Designing a minibinder against acylphosphatase

The target is an acylphosphatase from Schizophora, a group of flies. Its sequence is: MPCKRQLIVLLLYCGILYPAICEEHFCKMSKILHCEFEVFGIVQGVSFRMFTEKQAKSLGVRGWCMNTRNDTVKGEIEAPPEEFAQMKIWLEKTGSPTSRIDKVIFGDVKELDNYTFEGFTIKY

The binder is a 91-residue miniprotein that starts as: SAIAQQRRENAQRERNYIGDIQDPQGFIRRAKVMLAAAIRAWRADPGNPAKLRDVQYLQQSIRMAKQYLADTKADLRQFRREVRAQNRRNQ

Here is the predicted structure of the unmutated complex.
Amino acid sequence: MPCKRQLIVLLLYCGILYPAICEEHFCKMSKILHCEFEVFGIVQGVSFRMFTEKQAKSLGVRGWCMNTRNDTVKGEIEAPPEEFAQMKIWLEKTGSPTSRIDKVIFGDVKELDNYTFEGFTIKY
Amino acid sequence: SAIAQQRRENAQRERNYIGDIQDPQGFIRRAKVMLAAAIRAWRADPGNPAKLRDVQYLQQSIRMAKQYLADTKADLRQFRREVRAQNRRNQ
């Protein structure tokens, strides 16, 4: 047989015919990655939090962000592995159009069975 | 007192709205300067698709920030109406 991944993909193309099996398989194979982050640079007064919220929502990333008293932006992110990696790259390389990202410190990555946040919010 | 607590919470909510207005205002000011520079760079090299993408990205980002700003200003106006109504009831 080709790898199990290809067989699973074929069965999922027929998801209308086998909806219960497809749903249970994918739900159990998904995991949620979690970490904290803090972004350093020119990241306050440049709408960084608004753009972070927009990017997070577009990827289905949950969590929160806030300005700190040390001129940084900190928060938490939760997402499946692909979206989690994309969000980390965005925080490292992109940010808001007028920001300058000097570095990002990510906390330890944790695996969760489920999301703990409802969506993505700006905190104060 | 309960009234004093409510007034402290209302003051904090207003400060949060004001910050949410000031942040995109600062962004828009800076982004307009960057947009002018990006347009000049594109006009100097009009066959370069990256220059056009820079212009379009800044234009789109400014539009988004303006919409967010307008929405937040409307929310602040509604919040202030609610606070004034609360204050009238507490007299």

The site on the target comprises a loop from Gln44 to Ser47, a helix bearing Phe48 to Phe51 and Lys54, a patch formed by Thr94, Gly95, Pro97 and Thr98, and also Ile42 and Tyr124. The binder meets it with two helices. All structures here are modelled, and every effect on binding comes from calculation rather than experiment. Each trial edits the best binder so far, called the baseline, and is judged against it.

1. What happens when Gly19Arg puts a long, positive side chain on the binder's first helix? The edit is predicted to diminish binding. The glycine has no steady contact with the target, and the arginine variant cannot be placed reliably. Crowding or repulsion near target Arg49 is a possible cause.

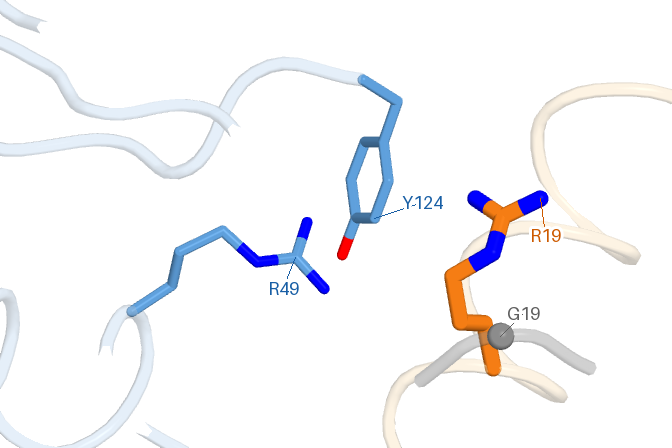
Gly19Arg is shown with target Arg49 and Tyr124, with the old residue in gray, the new in orange and the target's in blue. Throughout, dashed lines are the polar contacts of just the one model drawn; some don't hold up in repeat predictions, and the text doesn't count them.

2. How does Tyr68Leu, on the second helix, fare? The calculation disfavors it. Binder Tyr68 rests against target Met50, whereas the leucine variant has no dependable modelled position. Aromatic rings pair well with methionine, and a smaller side chain may cover it less effectively.

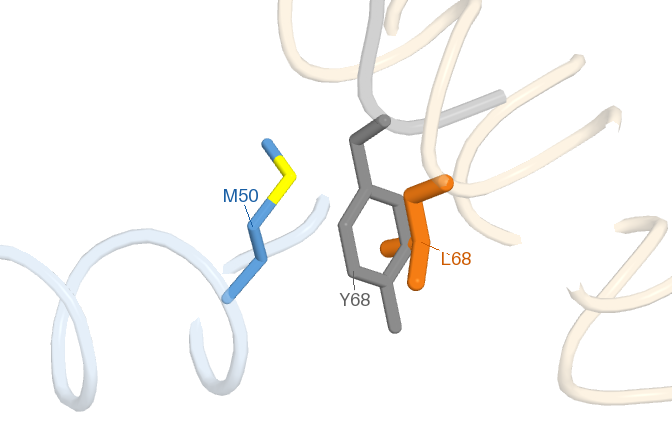
Tyr68Leu is shown with target Met50.

3. Does Asn16Arg suit the first helix? It is expected to reduce affinity. Binder Asn16 lies against target Tyr124. Arginine can stack on aromatic rings, but this complex is too uncertain to show whether it does.

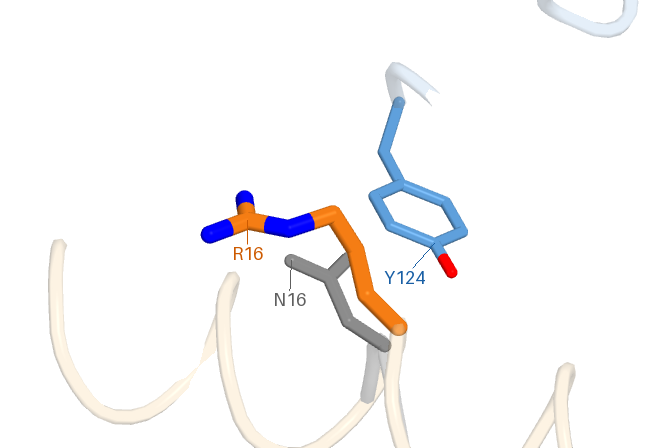
Asn16Arg is shown with target Tyr124.

4. What of Asp20Met and Ala31Asn together, both on the first helix? The result is a predicted loss. Binder Asp20 touches and hydrogen-bonds to target Tyr124, while binder Ala31 only grazes target Thr98. Methionine is a poor substitute in that hydrogen bond, but with two edits and no trustworthy structure, neither can take the blame.

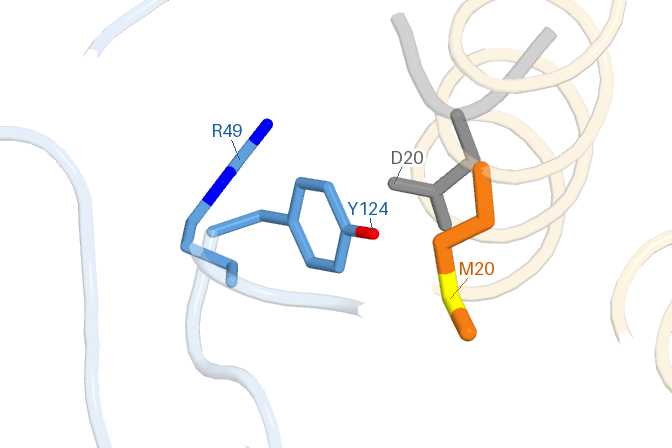
Asp20Met is shown with target Arg49 and Tyr124.

5. Would a ring, introduced by Asn16His, make a difference? This edit is predicted to destabilize the complex. Histidine might in principle take over the asparagine's contact with target Tyr124, but no clear binding arrangement emerges.

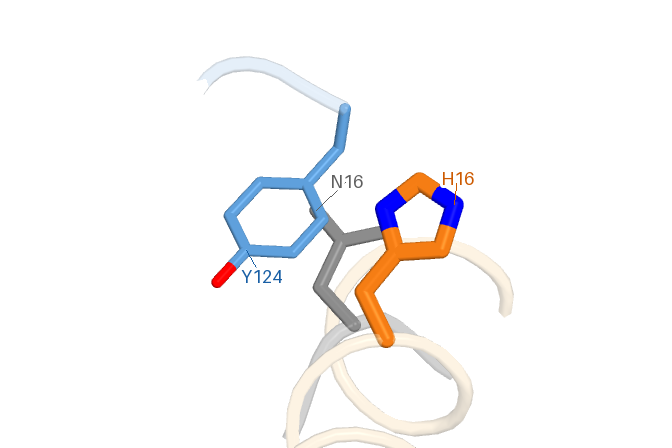
Asn16His is shown with target Tyr124.

6. And Asn16Asp, which keeps the shape but adds a negative charge? It too is disfavored, and its placement is uncertain. Since arginine, histidine and aspartate all fall short, a small neutral amide may be the better neighbor for target Tyr124.

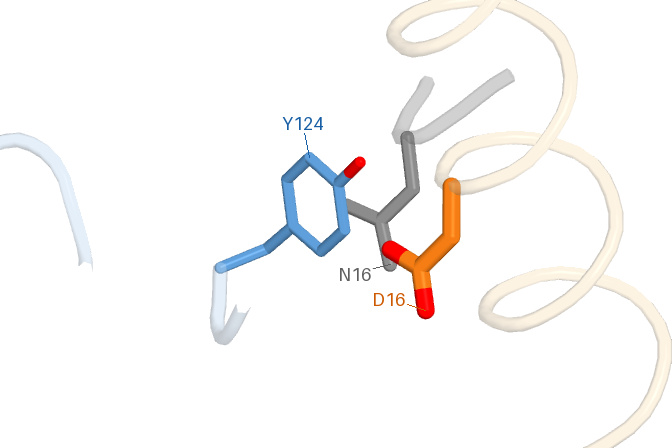
Asn16Asp is shown with target Tyr124.

7. What does Thr72Lys do on the second helix? It is predicted to boost binding, and it joins the baseline. Neither threonine nor lysine makes a lasting contact with the target, so the contacts do not explain the gain.

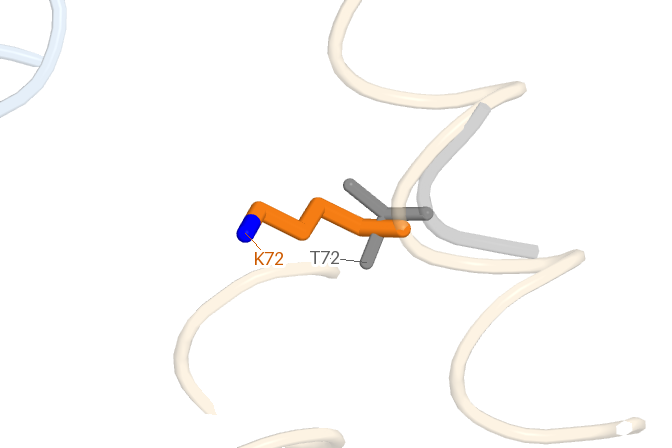
Thr72Lys is shown with no target residue close enough to draw.

8. How do two hydrophobic replacements, Asp20Leu and Tyr68Met, perform? They bring a large predicted loss. In this baseline, binder Asp20 forms a salt bridge with target Arg49 as well as its hydrogen bond to target Tyr124, and leucine can make neither. Methionine meanwhile removes the ring beside target Met50. Either change could matter, and the variant yields no reliable structure.

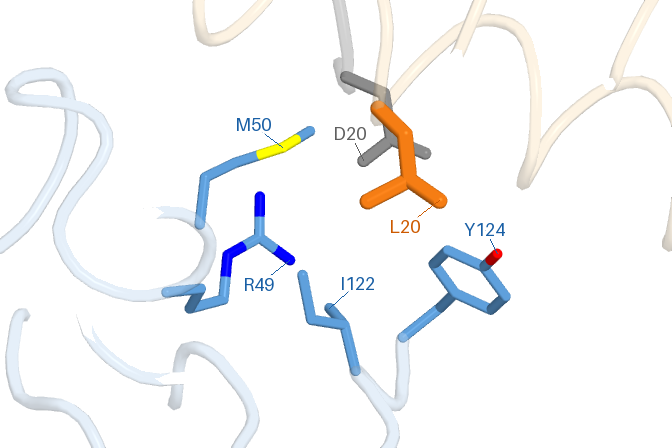
Asp20Leu is shown with target Arg49, Met50, Ile122 and Tyr124.

9. What follows when Phe27His puts a smaller, polar ring on the first helix? The edit is expected to enhance affinity greatly, and it is carried forward. Like phenylalanine, histidine nestles among target Val46, Ser47, Phe51, Pro97 and Thr98. It also hydrogen-bonds to that threonine, and its backbone bonds to the backbone of target Gly45. Nearby, target Pro97 gains a contact with binder Ser61 and loses one with binder Met34. The likely lesson is that this partly polar pocket rewards a ring that can both fill it and form hydrogen bonds.

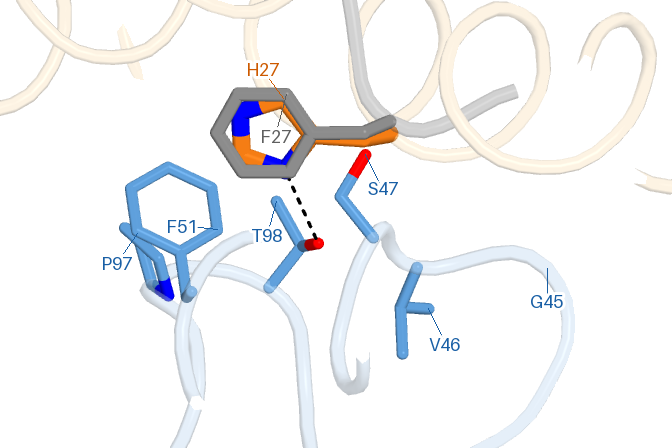
Phe27His is shown with target Gly45, Val46, Ser47, Phe51, Pro97 and Thr98.

10. Does Gly19Arg behave differently on this new baseline? It is predicted to diminish binding sharply. The glycine now just brushes target Arg49, and the arginine variant again cannot be positioned with confidence. That fits the idea that bulk or positive charge is unwelcome here, without proving it.

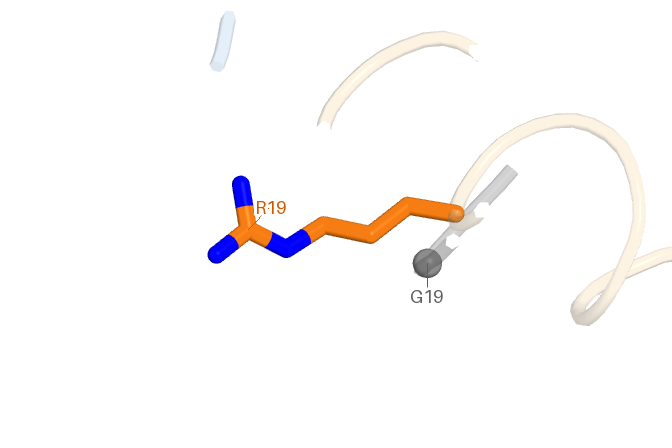
Gly19Arg is shown with no target residue close enough to draw.

11. What if Tyr68Leu comes with Asp71Glu, a turn further along the second helix? The calculation strongly disfavors the pair. Leucine still reaches target Met50, and neither acid at binder position 71 holds on to the target. Binder His27 even adds a hydrogen bond to the backbone of target Val46, and binder Arg30 meets target Ile42. These contacts leave the loss unexplained, and show that added contacts need not mean a better design.

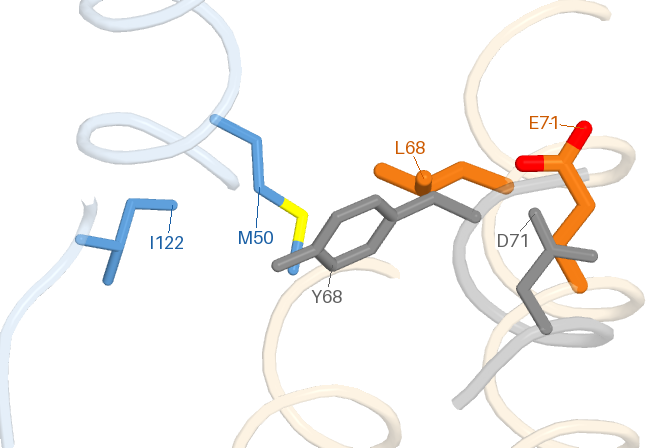
Tyr68Leu and Asp71Glu are shown with target Met50 and Ile122.

12. How do Gly19Arg and Tyr68Leu act in combination? They are predicted to destabilize the complex severely. The binder gives up both the glycine near target Arg49 and the ring against target Met50, and no credible arrangement results. Each edit has been disfavored alone, and nothing suggests that one compensates for the other.

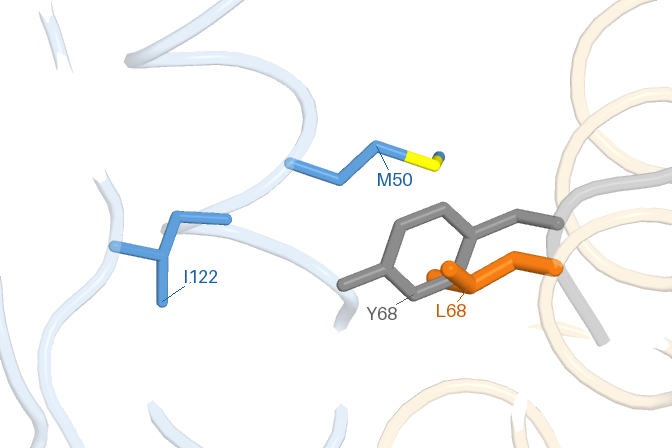
Tyr68Leu is shown with target Met50 and Ile122.

13. What if Gly19Arg is paired instead with Ala65Val, on the second helix? Affinity is expected to fall steeply. The alanine only skims target Ser47 and Met50, whereas valine sits against target Met50 and Phe51, and the two extra contacts of trial 11 reappear. However, the new arginine finds no steady partner, and binder Asp20 and Asp23 both lose their salt bridges to target Arg49. The added positive charge plausibly disturbs that cluster, though valine's own effect cannot be separated out.

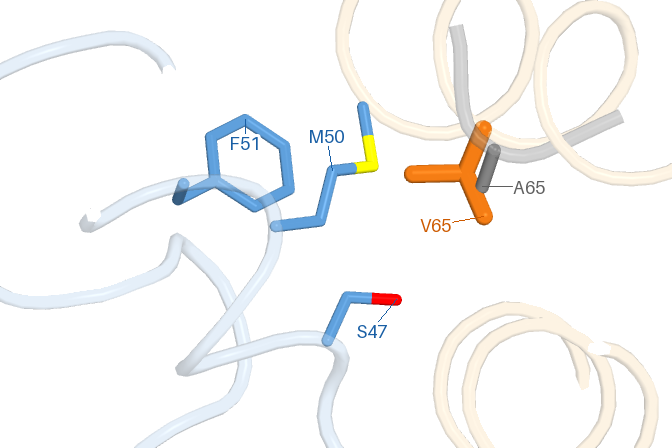
Ala65Val is shown with target Ser47, Met50 and Phe51.

14. Where does Asp20Gln, polar but uncharged, leave the design? It gives a large predicted loss, with no well-defined complex. Glutamine could still hydrogen-bond to target Tyr124, but it is longer and cannot form a salt bridge with target Arg49. This single edit suggests that the short acid matters, in keeping with the paired trials that put methionine or leucine here.

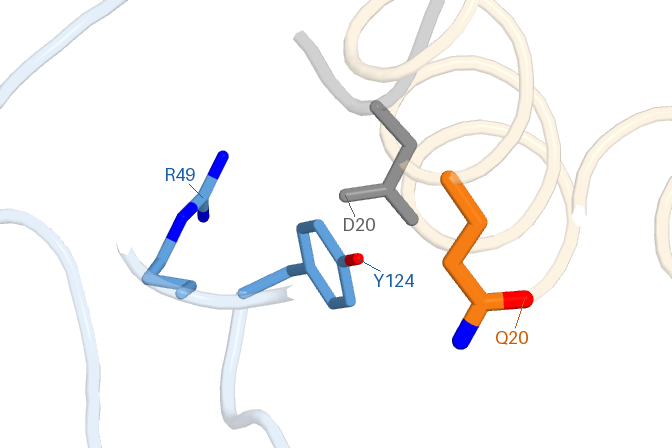
Asp20Gln is shown with target Arg49 and Tyr124.

15. What does Tyr68Leu do alone on the current baseline? It is expected to reduce affinity substantially. Leucine keeps the contact with target Met50, and binder His27 gains a bond to the backbone of target Val46, but binder Asp20 and Asp23 lose their salt bridges to target Arg49. Those bridges survive with leucine in trial 11, so the more consistent inference is that this position needs a broad ring.

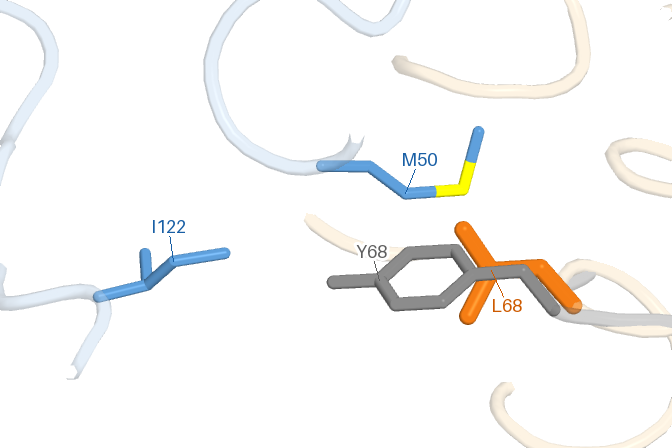
Tyr68Leu is shown with target Met50 and Ile122.

16. Does Lys32Arg, exchanging one positive residue for another on the first helix, matter? Predicted binding is essentially unchanged, and the baseline keeps its lysine. Neither side chain steadily engages the target, which probably explains the indifference.

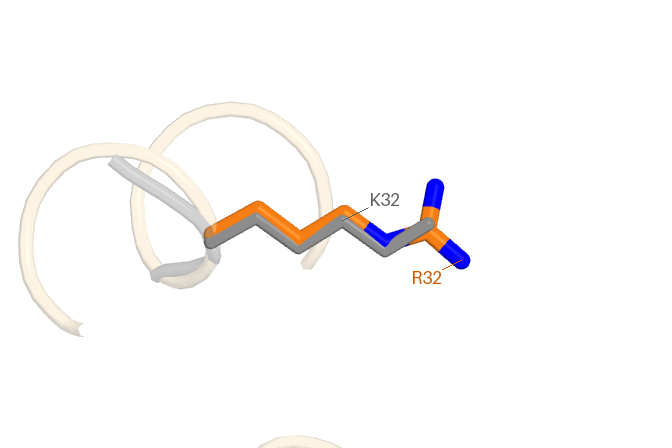
Lys32Arg is shown with no target residue close enough to draw.

17. What comes of Pro24Ile on the first helix with Tyr68Trp on the second? The pair is predicted to stabilize the complex, and both edits are kept. The proline hardly reaches target Ser47, whereas isoleucine leans on target Met50. Tryptophan retains the tyrosine's contact with that methionine and extends to target Phe51, which binder Met64 no longer touches. Fuller coverage of this hydrophobic patch is a reasonable explanation, although neither edit is tested alone.

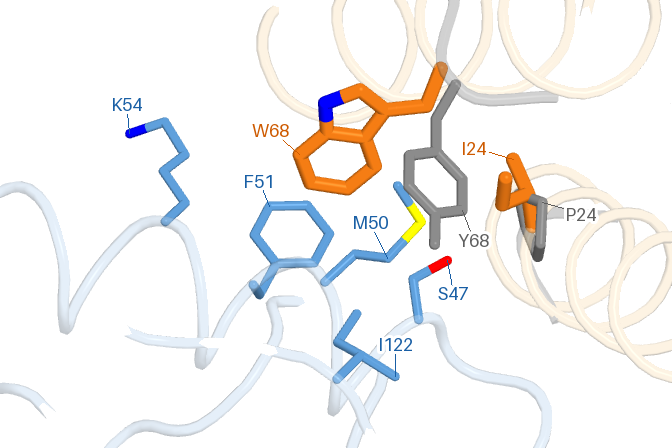
Tyr68Trp and Pro24Ile are shown with target Ser47, Met50, Phe51, Lys54 and Ile122.

The best design overall carries Pro24Ile, Phe27His, Tyr68Trp and Thr72Lys. It is predicted to bind far better than the starting design, and its interface is modelled with confidence. Its sequence is: SAIAQQRRENAQRERNYIGDIQDIQGHIRRAKVMLAAAIRAWRADPGNPAKLRDVQYLQQSIRMAKQWLADKKADLRQFRREVRAQNRRNQ

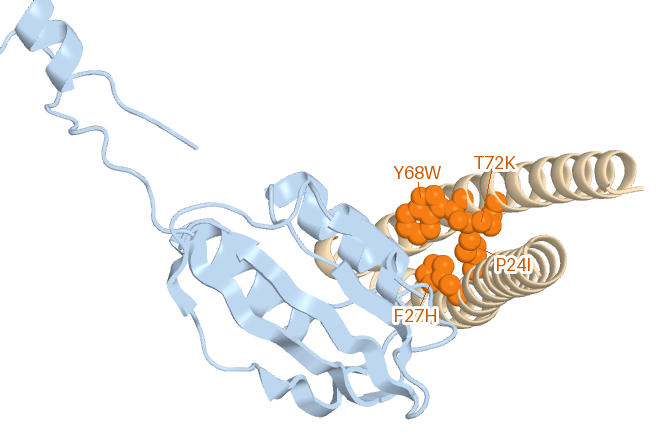
The final complex is shown with the target in pale blue, the binder in pale orange and the changed side chains as orange spheres.

What, then, does this target want from a binder? At the center, the predictions favor a ring that can hydrogen-bond: binder His27, lodged between the target loops bearing Val46 and Thr98. On the polar side, they favor short acids. Binder Asp20 and Asp23 both pair with target Arg49, with the first also bonding to target Tyr124 and the second to the target backbone from Gly45 to Ser47. Binder Asn16 supplies a neutral amide beside that tyrosine.

Over target Met50 and Phe51, the predictions favor generous hydrophobic cover, provided by binder Ile24 together with the large aromatic Trp68. Binder Arg30, Met34, Tyr57, Ser61 and Met64 complete the interface, though like Asp23 they are never varied, and binder Lys72 is favored for no visible reason. The binder changes that the calculations argue against are arginine at position 19, leucine at 68, removal of the acid at 20, and arginine, histidine or aspartate at 16.